Biochemist: The target is ribosomal protein L14E from Eubacteriales, with this sequence: MKAGQIVRSVAGRDKNIFFVVTAVDGAYAVICDGKSRPVEHKKRKKLIHLSKTNHFVELEKVKTNKEFRKVLHPFNYE

The binder is a nanobody that starts as: EVQLVESGGGLVQPGGSLTLSCAASGFDFSDLIMAWYRQAPGKKRELVAGINSGGDTRYMDSVKGRFTISRDNAKNSVYLQMNSLRAEDTAVYYCATRYLVTTPSKVEAERLWGQGTLVTVSS

This is the structural model for those sequences.
Amino acid sequence: MKAGQIVRSVAGRDKNIFFVVTAVDGAYAVICDGKSRPVEHKKRKKLIHLSKTNHFVELEKVKTNKEFRKVLHPFNYE
Amino acid sequence: EVQLVESGGGLVQPGGSLTLSCAASGFDFSDLIMAWYRQAPGKKRELVAGINSGGDTRYMDSVKGRFTISRDNAKNSVYLQMNSLRAEDTAVYYCATRYLVTTPSKVEAERLWGQGTLVTVSS
């Protein structure tokens, strides 16, 4: 699992929501979606509760809540 | 290279049924939301049904209970089963998704549409 990877939560209240991994720290990833887990209050989630996708974003190009929501739009919104 | 191709449209009597299919090529849609839209003559294109990667579905009110969206990720395909068809369902039906495109300056989602398949409900 890498920083910039798009992942899906498989557990908890975030179940089936997609996020961008902003950092990896041991058995945890710091995730953000620009909405329920905004840039101001990112979430640490165990890697075992995340399902990886083959989609990646360049984090230097994704900084604001709006930008996170836009890159996640294909996965989270109609 | 990337494309969505709809099929299954045709002429059907009121109360009849049709199944629309949409095949994706050039990309894997397993993690993406897939949707059906329709556009009647002189009207705006409108969302009919959507399905997320987990199989959760949403429908416009006028088709609830009559239409069913489904997906088969192994076949890279999405379907719309249409039952109890009415004259107001007459439209060109489009399969749609969004996918990520990286440019030198940004990452953005772009919309992808199929060519459409005509459904005519008429006596």

Where do they meet?

Structural biologist: The structures and binding outcomes here are all computed, with no experimental measurement behind them. Numbering runs sequentially along each chain, without an antibody scheme. The site centres on target Pro74 and Phe75. Binder Leu32 and Ile33 in CDR1 and Leu100 in CDR3 gather around this hydrophobic pair, while CDR2 reaches target Phe18 and Glu78. Each variant is compared with its parent, the best design up to that point.

Biochemist: What does Leu100Phe do in the binder?

Structural biologist: It comes out behind in the prediction. Leu100 rests against target Val71, Pro74 and Phe75, whereas the variant cannot be placed reliably. Both side chains are hydrophobic, so the larger, flat ring may be a poorer fit.

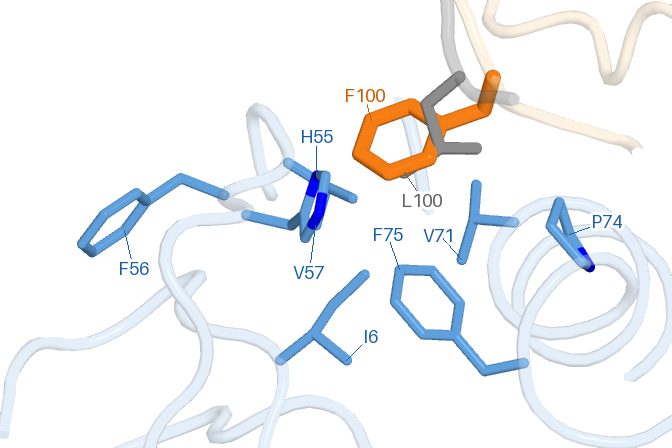
Leu100Phe near target Val71, Pro74 and Phe75, with the old side chain gray, the new one orange and target residues blue. In every panel, a dashed line is a polar contact in that particular model; the description keeps to bonds found in a majority of the models.

Biochemist: And Ile33Arg, in CDR1?

Structural biologist: That is inferior by the score. Ile33 makes a backbone-to-backbone hydrogen bond with target Pro74 and lies along Phe75, Asn76, Tyr77 and Glu78. Arginine yields no trustworthy pose, despite the nearby glutamate. A long, charged chain probably disturbs that packing.

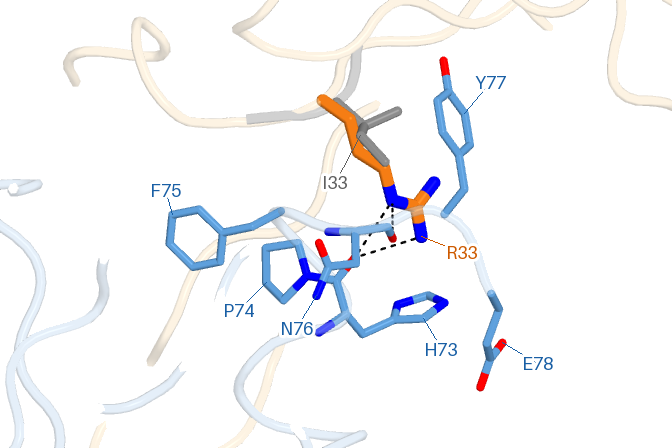
Ile33Arg with target residues His73 through Glu78.

Biochemist: What about the opposite charge, Ile33Asp?

Structural biologist: It too is expected to reduce affinity, and its placement is uncertain. With both charges disfavored, I infer that this stretch of the target prefers a nonpolar partner.

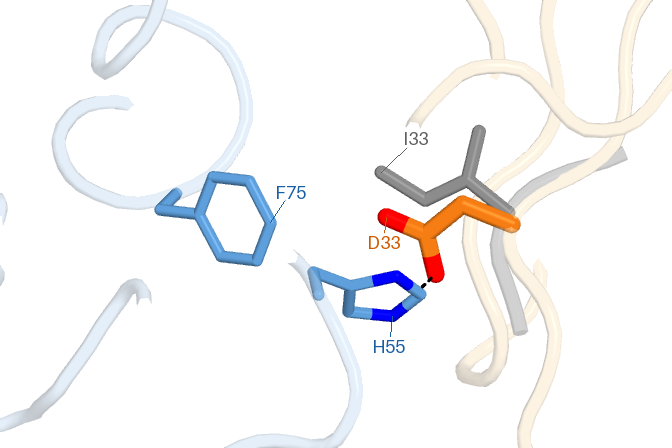
Ile33Asp with target His55 and Phe75, the old binder overlaid on the new pose.

Biochemist: How does Asp31Gly fare?

Structural biologist: The modelled interaction gets weaker. Asp31 touches target Phe18, Thr53 and Phe75. Glycine removes the side chain and may loosen the loop, though the variant's geometry is too uncertain to confirm that.

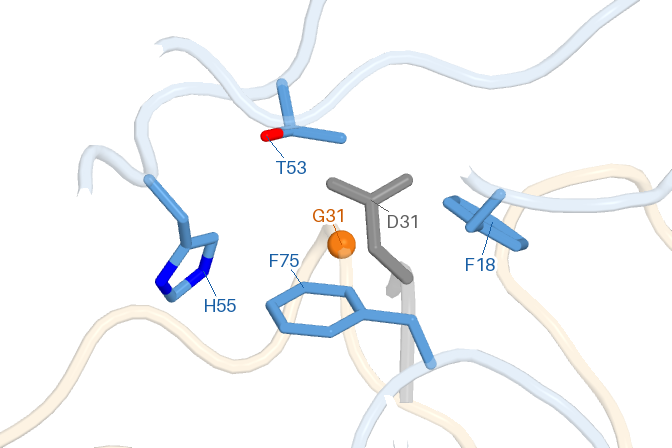
Asp31Gly with target Phe18, Thr53, His55 and Phe75.

Biochemist: In CDR2, what happens with Arg58Tyr?

Structural biologist: It falls far behind in the prediction, with no dependable pose. Arg58 lies against target Glu78, so replacing it with a neutral ring plausibly costs a favorable pairing of charges.

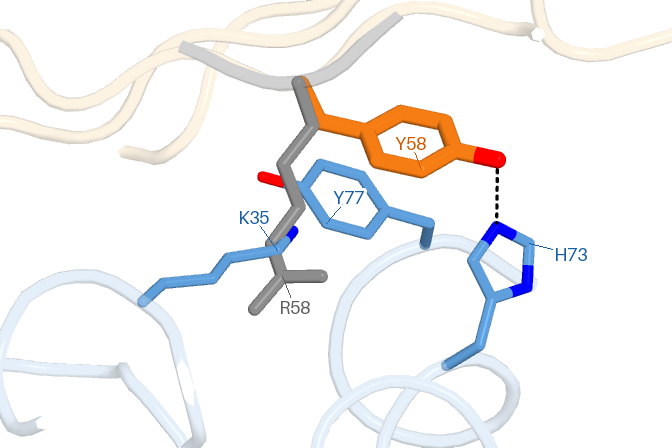
Arg58Tyr with target Lys35, His73 and Tyr77, the old binder overlaid on the new pose.

Biochemist: And Ala109Trp, in CDR3?

Structural biologist: It is inferior by the score. The alanine sits against target Pro74, and with tryptophan the model settles on no convincing arrangement. A spot that suits a methyl group may not accommodate an indole.

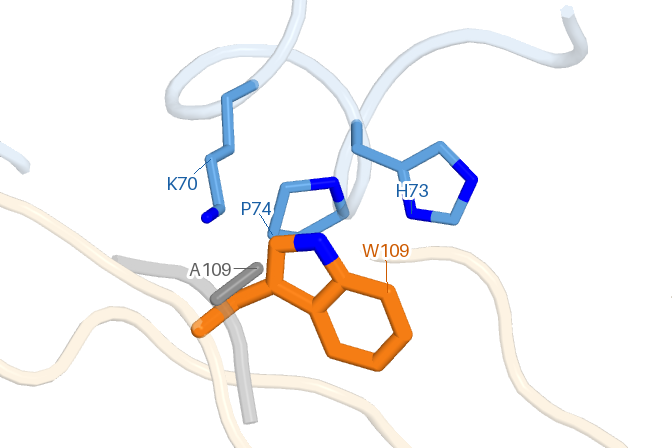
Ala109Trp with target Lys70, His73 and Pro74.

Biochemist: What does Leu32Val do?

Structural biologist: It is expected to reduce affinity sharply. Leu32 contacts both target Pro74 and Phe75, while the variant's contacts cannot be assigned with confidence. Valine is shorter and branches closer to the backbone, so it may fail to reach across the pair.

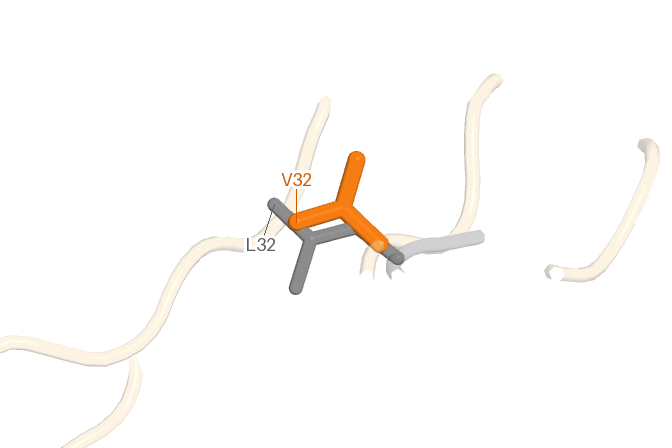
Leu32Val, the old binder overlaid on the new pose, with no target residue close enough to draw.

Biochemist: What about Ser53Ala?

Structural biologist: It comes out ahead in the prediction and becomes the parent. Alanine keeps serine's contact with target Phe18, and dropping the hydroxyl probably suits that aromatic neighbor. Nearby, binder Asp56 gains packing and a hydrogen bond with target Asn16, which may also contribute.

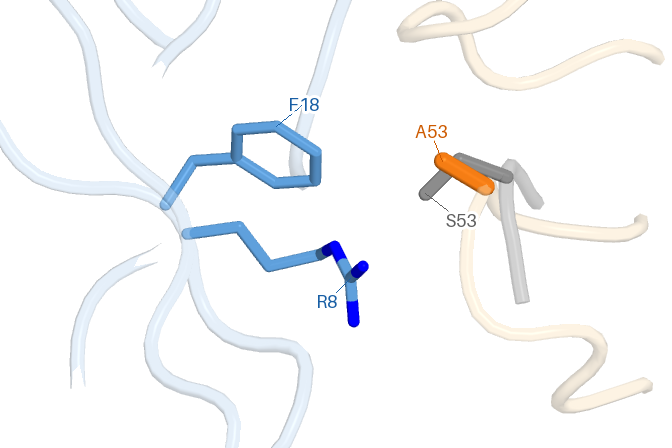
Ser53Ala with target Arg8 and Phe18.

Biochemist: On that parent, how does Ala109Gln do?

Structural biologist: The modelled interaction weakens. Glutamine touches target His73 and hydrogen bonds to it, but gives up alanine's contact with Pro74. The new polar bond apparently does not repay the lost nonpolar fit.

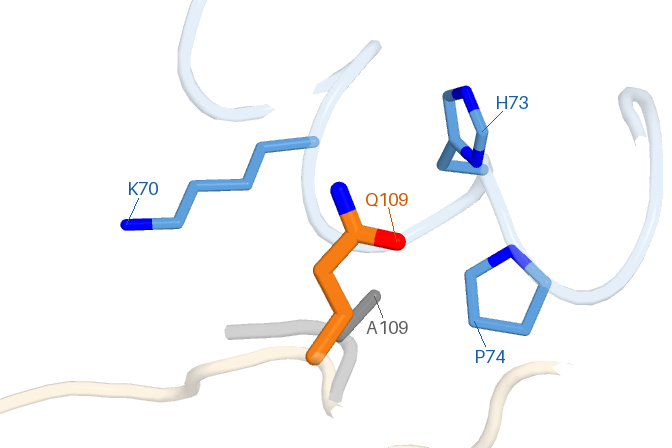
Ala109Gln with target Lys70, His73 and Pro74.

Biochemist: And Lys106Asp, in the same loop?

Structural biologist: It is about level by the score, so the parent stays. Lys106 only grazes target Lys61, while aspartate forms a salt bridge with target Lys70. Such a bridge can yield little when both charges must give up contact with water, which may be the case here.

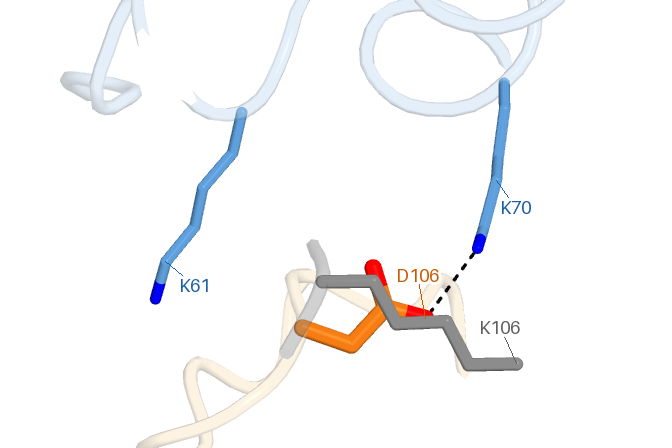
Lys106Asp with target Lys61 and Lys70.

Biochemist: What does Asp56Arg do?

Structural biologist: It is expected to reduce affinity. Asp56 touches target Asn16 and hydrogen bonds to it, whereas arginine finds no lasting partner. The short carboxylate seems better placed to meet that residue.

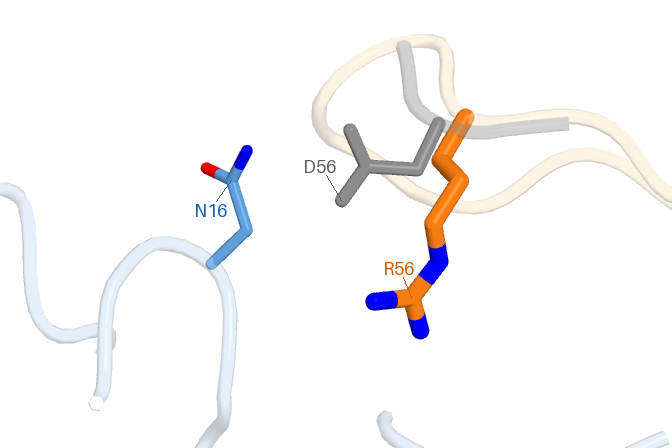
Asp56Arg with target Asn16.

Biochemist: Back in CDR1, what about Ile33Val?

Structural biologist: It is superior by the score and is carried forward with Ser53Ala. Valine keeps the backbone hydrogen bond to target Pro74 and the packing from Phe75 through Glu78. Unlike the charged replacements, it preserves isoleucine's branched, nonpolar character. The contacts do not explain the gain, however, and binder Asp56 even loses its hold on target Asn16.

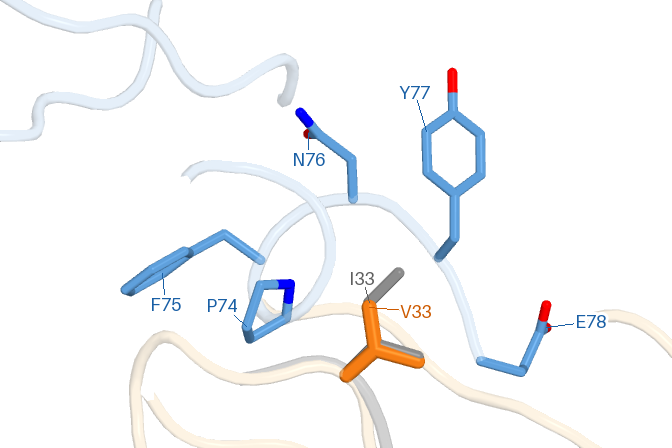
Ile33Val with target residues Pro74 through Glu78.

Biochemist: How does Arg58Asn compare with this parent?

Structural biologist: The modelled interaction gets much weaker. In the parent, Arg58 both lies against target Glu78 and forms a salt bridge with it. Asparagine makes no consistent contact, and binder Ala35 loses touch with Glu78 too. Together with the tyrosine result, this suggests the position needs reach combined with positive charge.

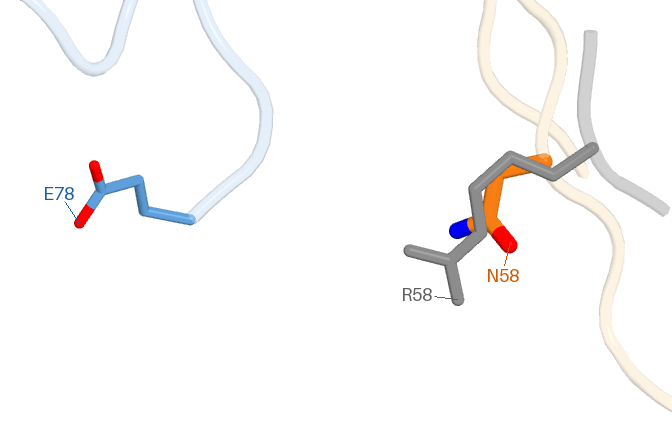
Arg58Asn with target Glu78.

Biochemist: And Ser105Arg?

Structural biologist: The prediction is essentially unchanged, and the mutation is not kept. Either residue merely brushes target Lys61, so this side chain probably has little part in the interface.

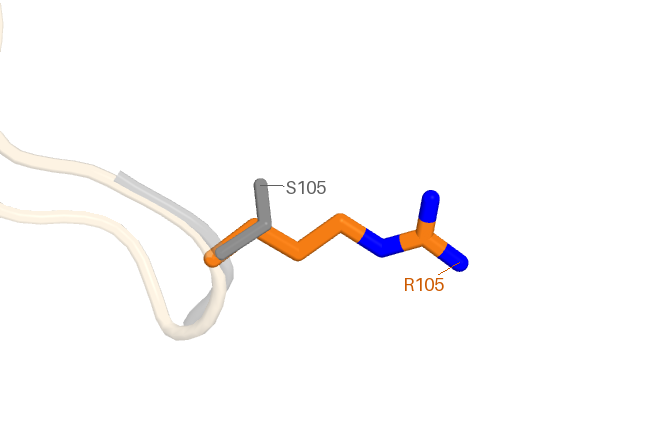
Ser105Arg, with no target residue close enough to draw.

Biochemist: Next door, what does Lys106Gly do?

Structural biologist: It is expected to enhance affinity and joins the parent. Glycine, like lysine, hardly meets target Lys61, but binder Asp56 regains its hydrogen bond to target Asn16. Removing the positive charge seems insufficient as an explanation, since aspartate brings no gain. Glycine's backbone freedom might help CDR3 settle, though the local contacts do not show that.

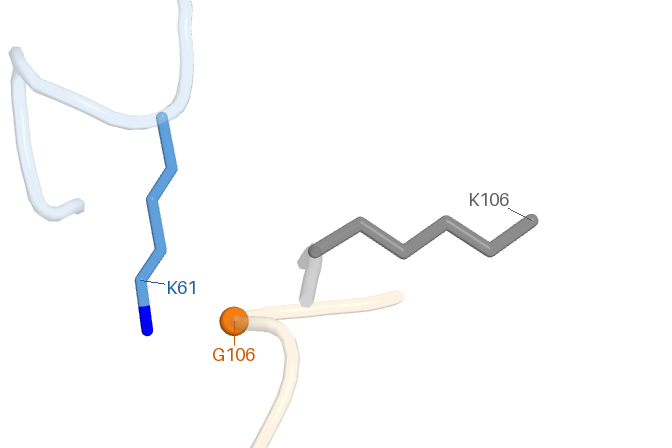
Lys106Gly with target Lys61.

Biochemist: What about Asp31Phe?

Structural biologist: It comes out behind in the prediction. Phenylalanine meets the same target residues as aspartate, Phe18, Thr53 and Phe75, so the contacts leave the loss unexplained. Aromatic neighbors do not guarantee that another ring helps.

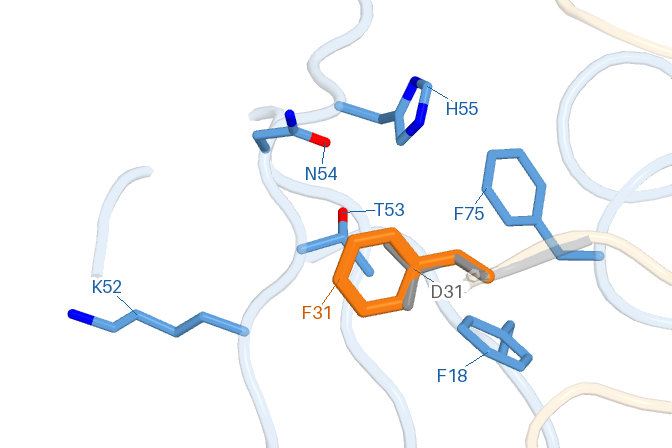
Asp31Phe with target Phe18, Thr53, His55 and Phe75.

Biochemist: And Ala109Ile?

Structural biologist: It is far inferior by the score. Isoleucine still touches target Pro74 and adds Lys70, but binder Arg58 loses its packing against target Glu78. Extra bulk here may shift the binder at a cost elsewhere, which fits tryptophan and glutamine also trailing alanine.

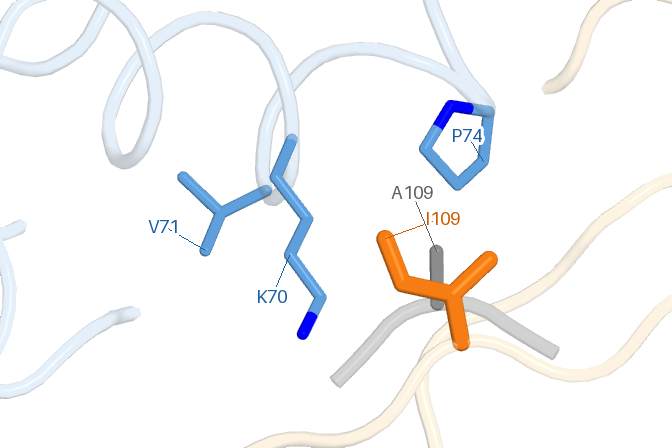
Ala109Ile with target Lys70, Val71 and Pro74.

Biochemist: Which design is best overall?

Structural biologist: Ile33Val/Ser53Ala/Lys106Gly, which comes out far ahead of the start in the prediction and has a confidently modelled interface. Its sequence is: EVQLVESGGGLVQPGGSLTLSCAASGFDFSDLVMAWYRQAPGKKRELVAGINAGGDTRYMDSVKGRFTISRDNAKNSVYLQMNSLRAEDTAVYYCATRYLVTTPSGVEAERLWGQGTLVTVSS

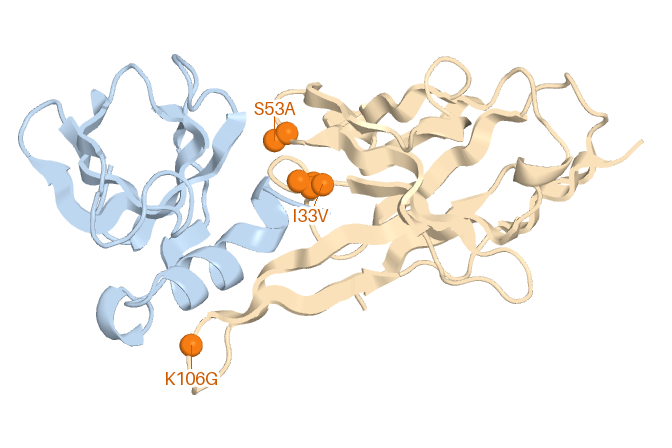
The whole final complex, target pale blue and binder pale orange, with the Ile33Val/Ser53Ala/Lys106Gly positions as orange spheres.

Biochemist: So what does this target want from a binder?

Structural biologist: The predictions favor closely fitted aliphatic side chains around target Pro74 and Phe75: leucines at binder positions 32 and 100, a small alanine at 109, and valine at 33, whose backbone bonds to Pro74. Beside target Phe18, they prefer alanine at 53 and retain aspartate at 31.

Around that core, they favor binder Arg58 paired with target Glu78, and aspartate over arginine at 56, facing target Asn16. The final model also has hydrogen bonds from binder Arg98 to target His73 and from the backbone of binder Pro104 to target Lys61, though no variant tests those. At the edge, glycine is preferred at binder position 106.

What they disfavor in the binder is charge at 33, extra bulk at 109, phenylalanine at 31 or 100, glycine at 31, shortening Leu32 and replacing Arg58. An added hydrogen bond or salt bridge is no assurance of higher predicted affinity, and every mutation that helps here makes a residue smaller while preserving the core contacts.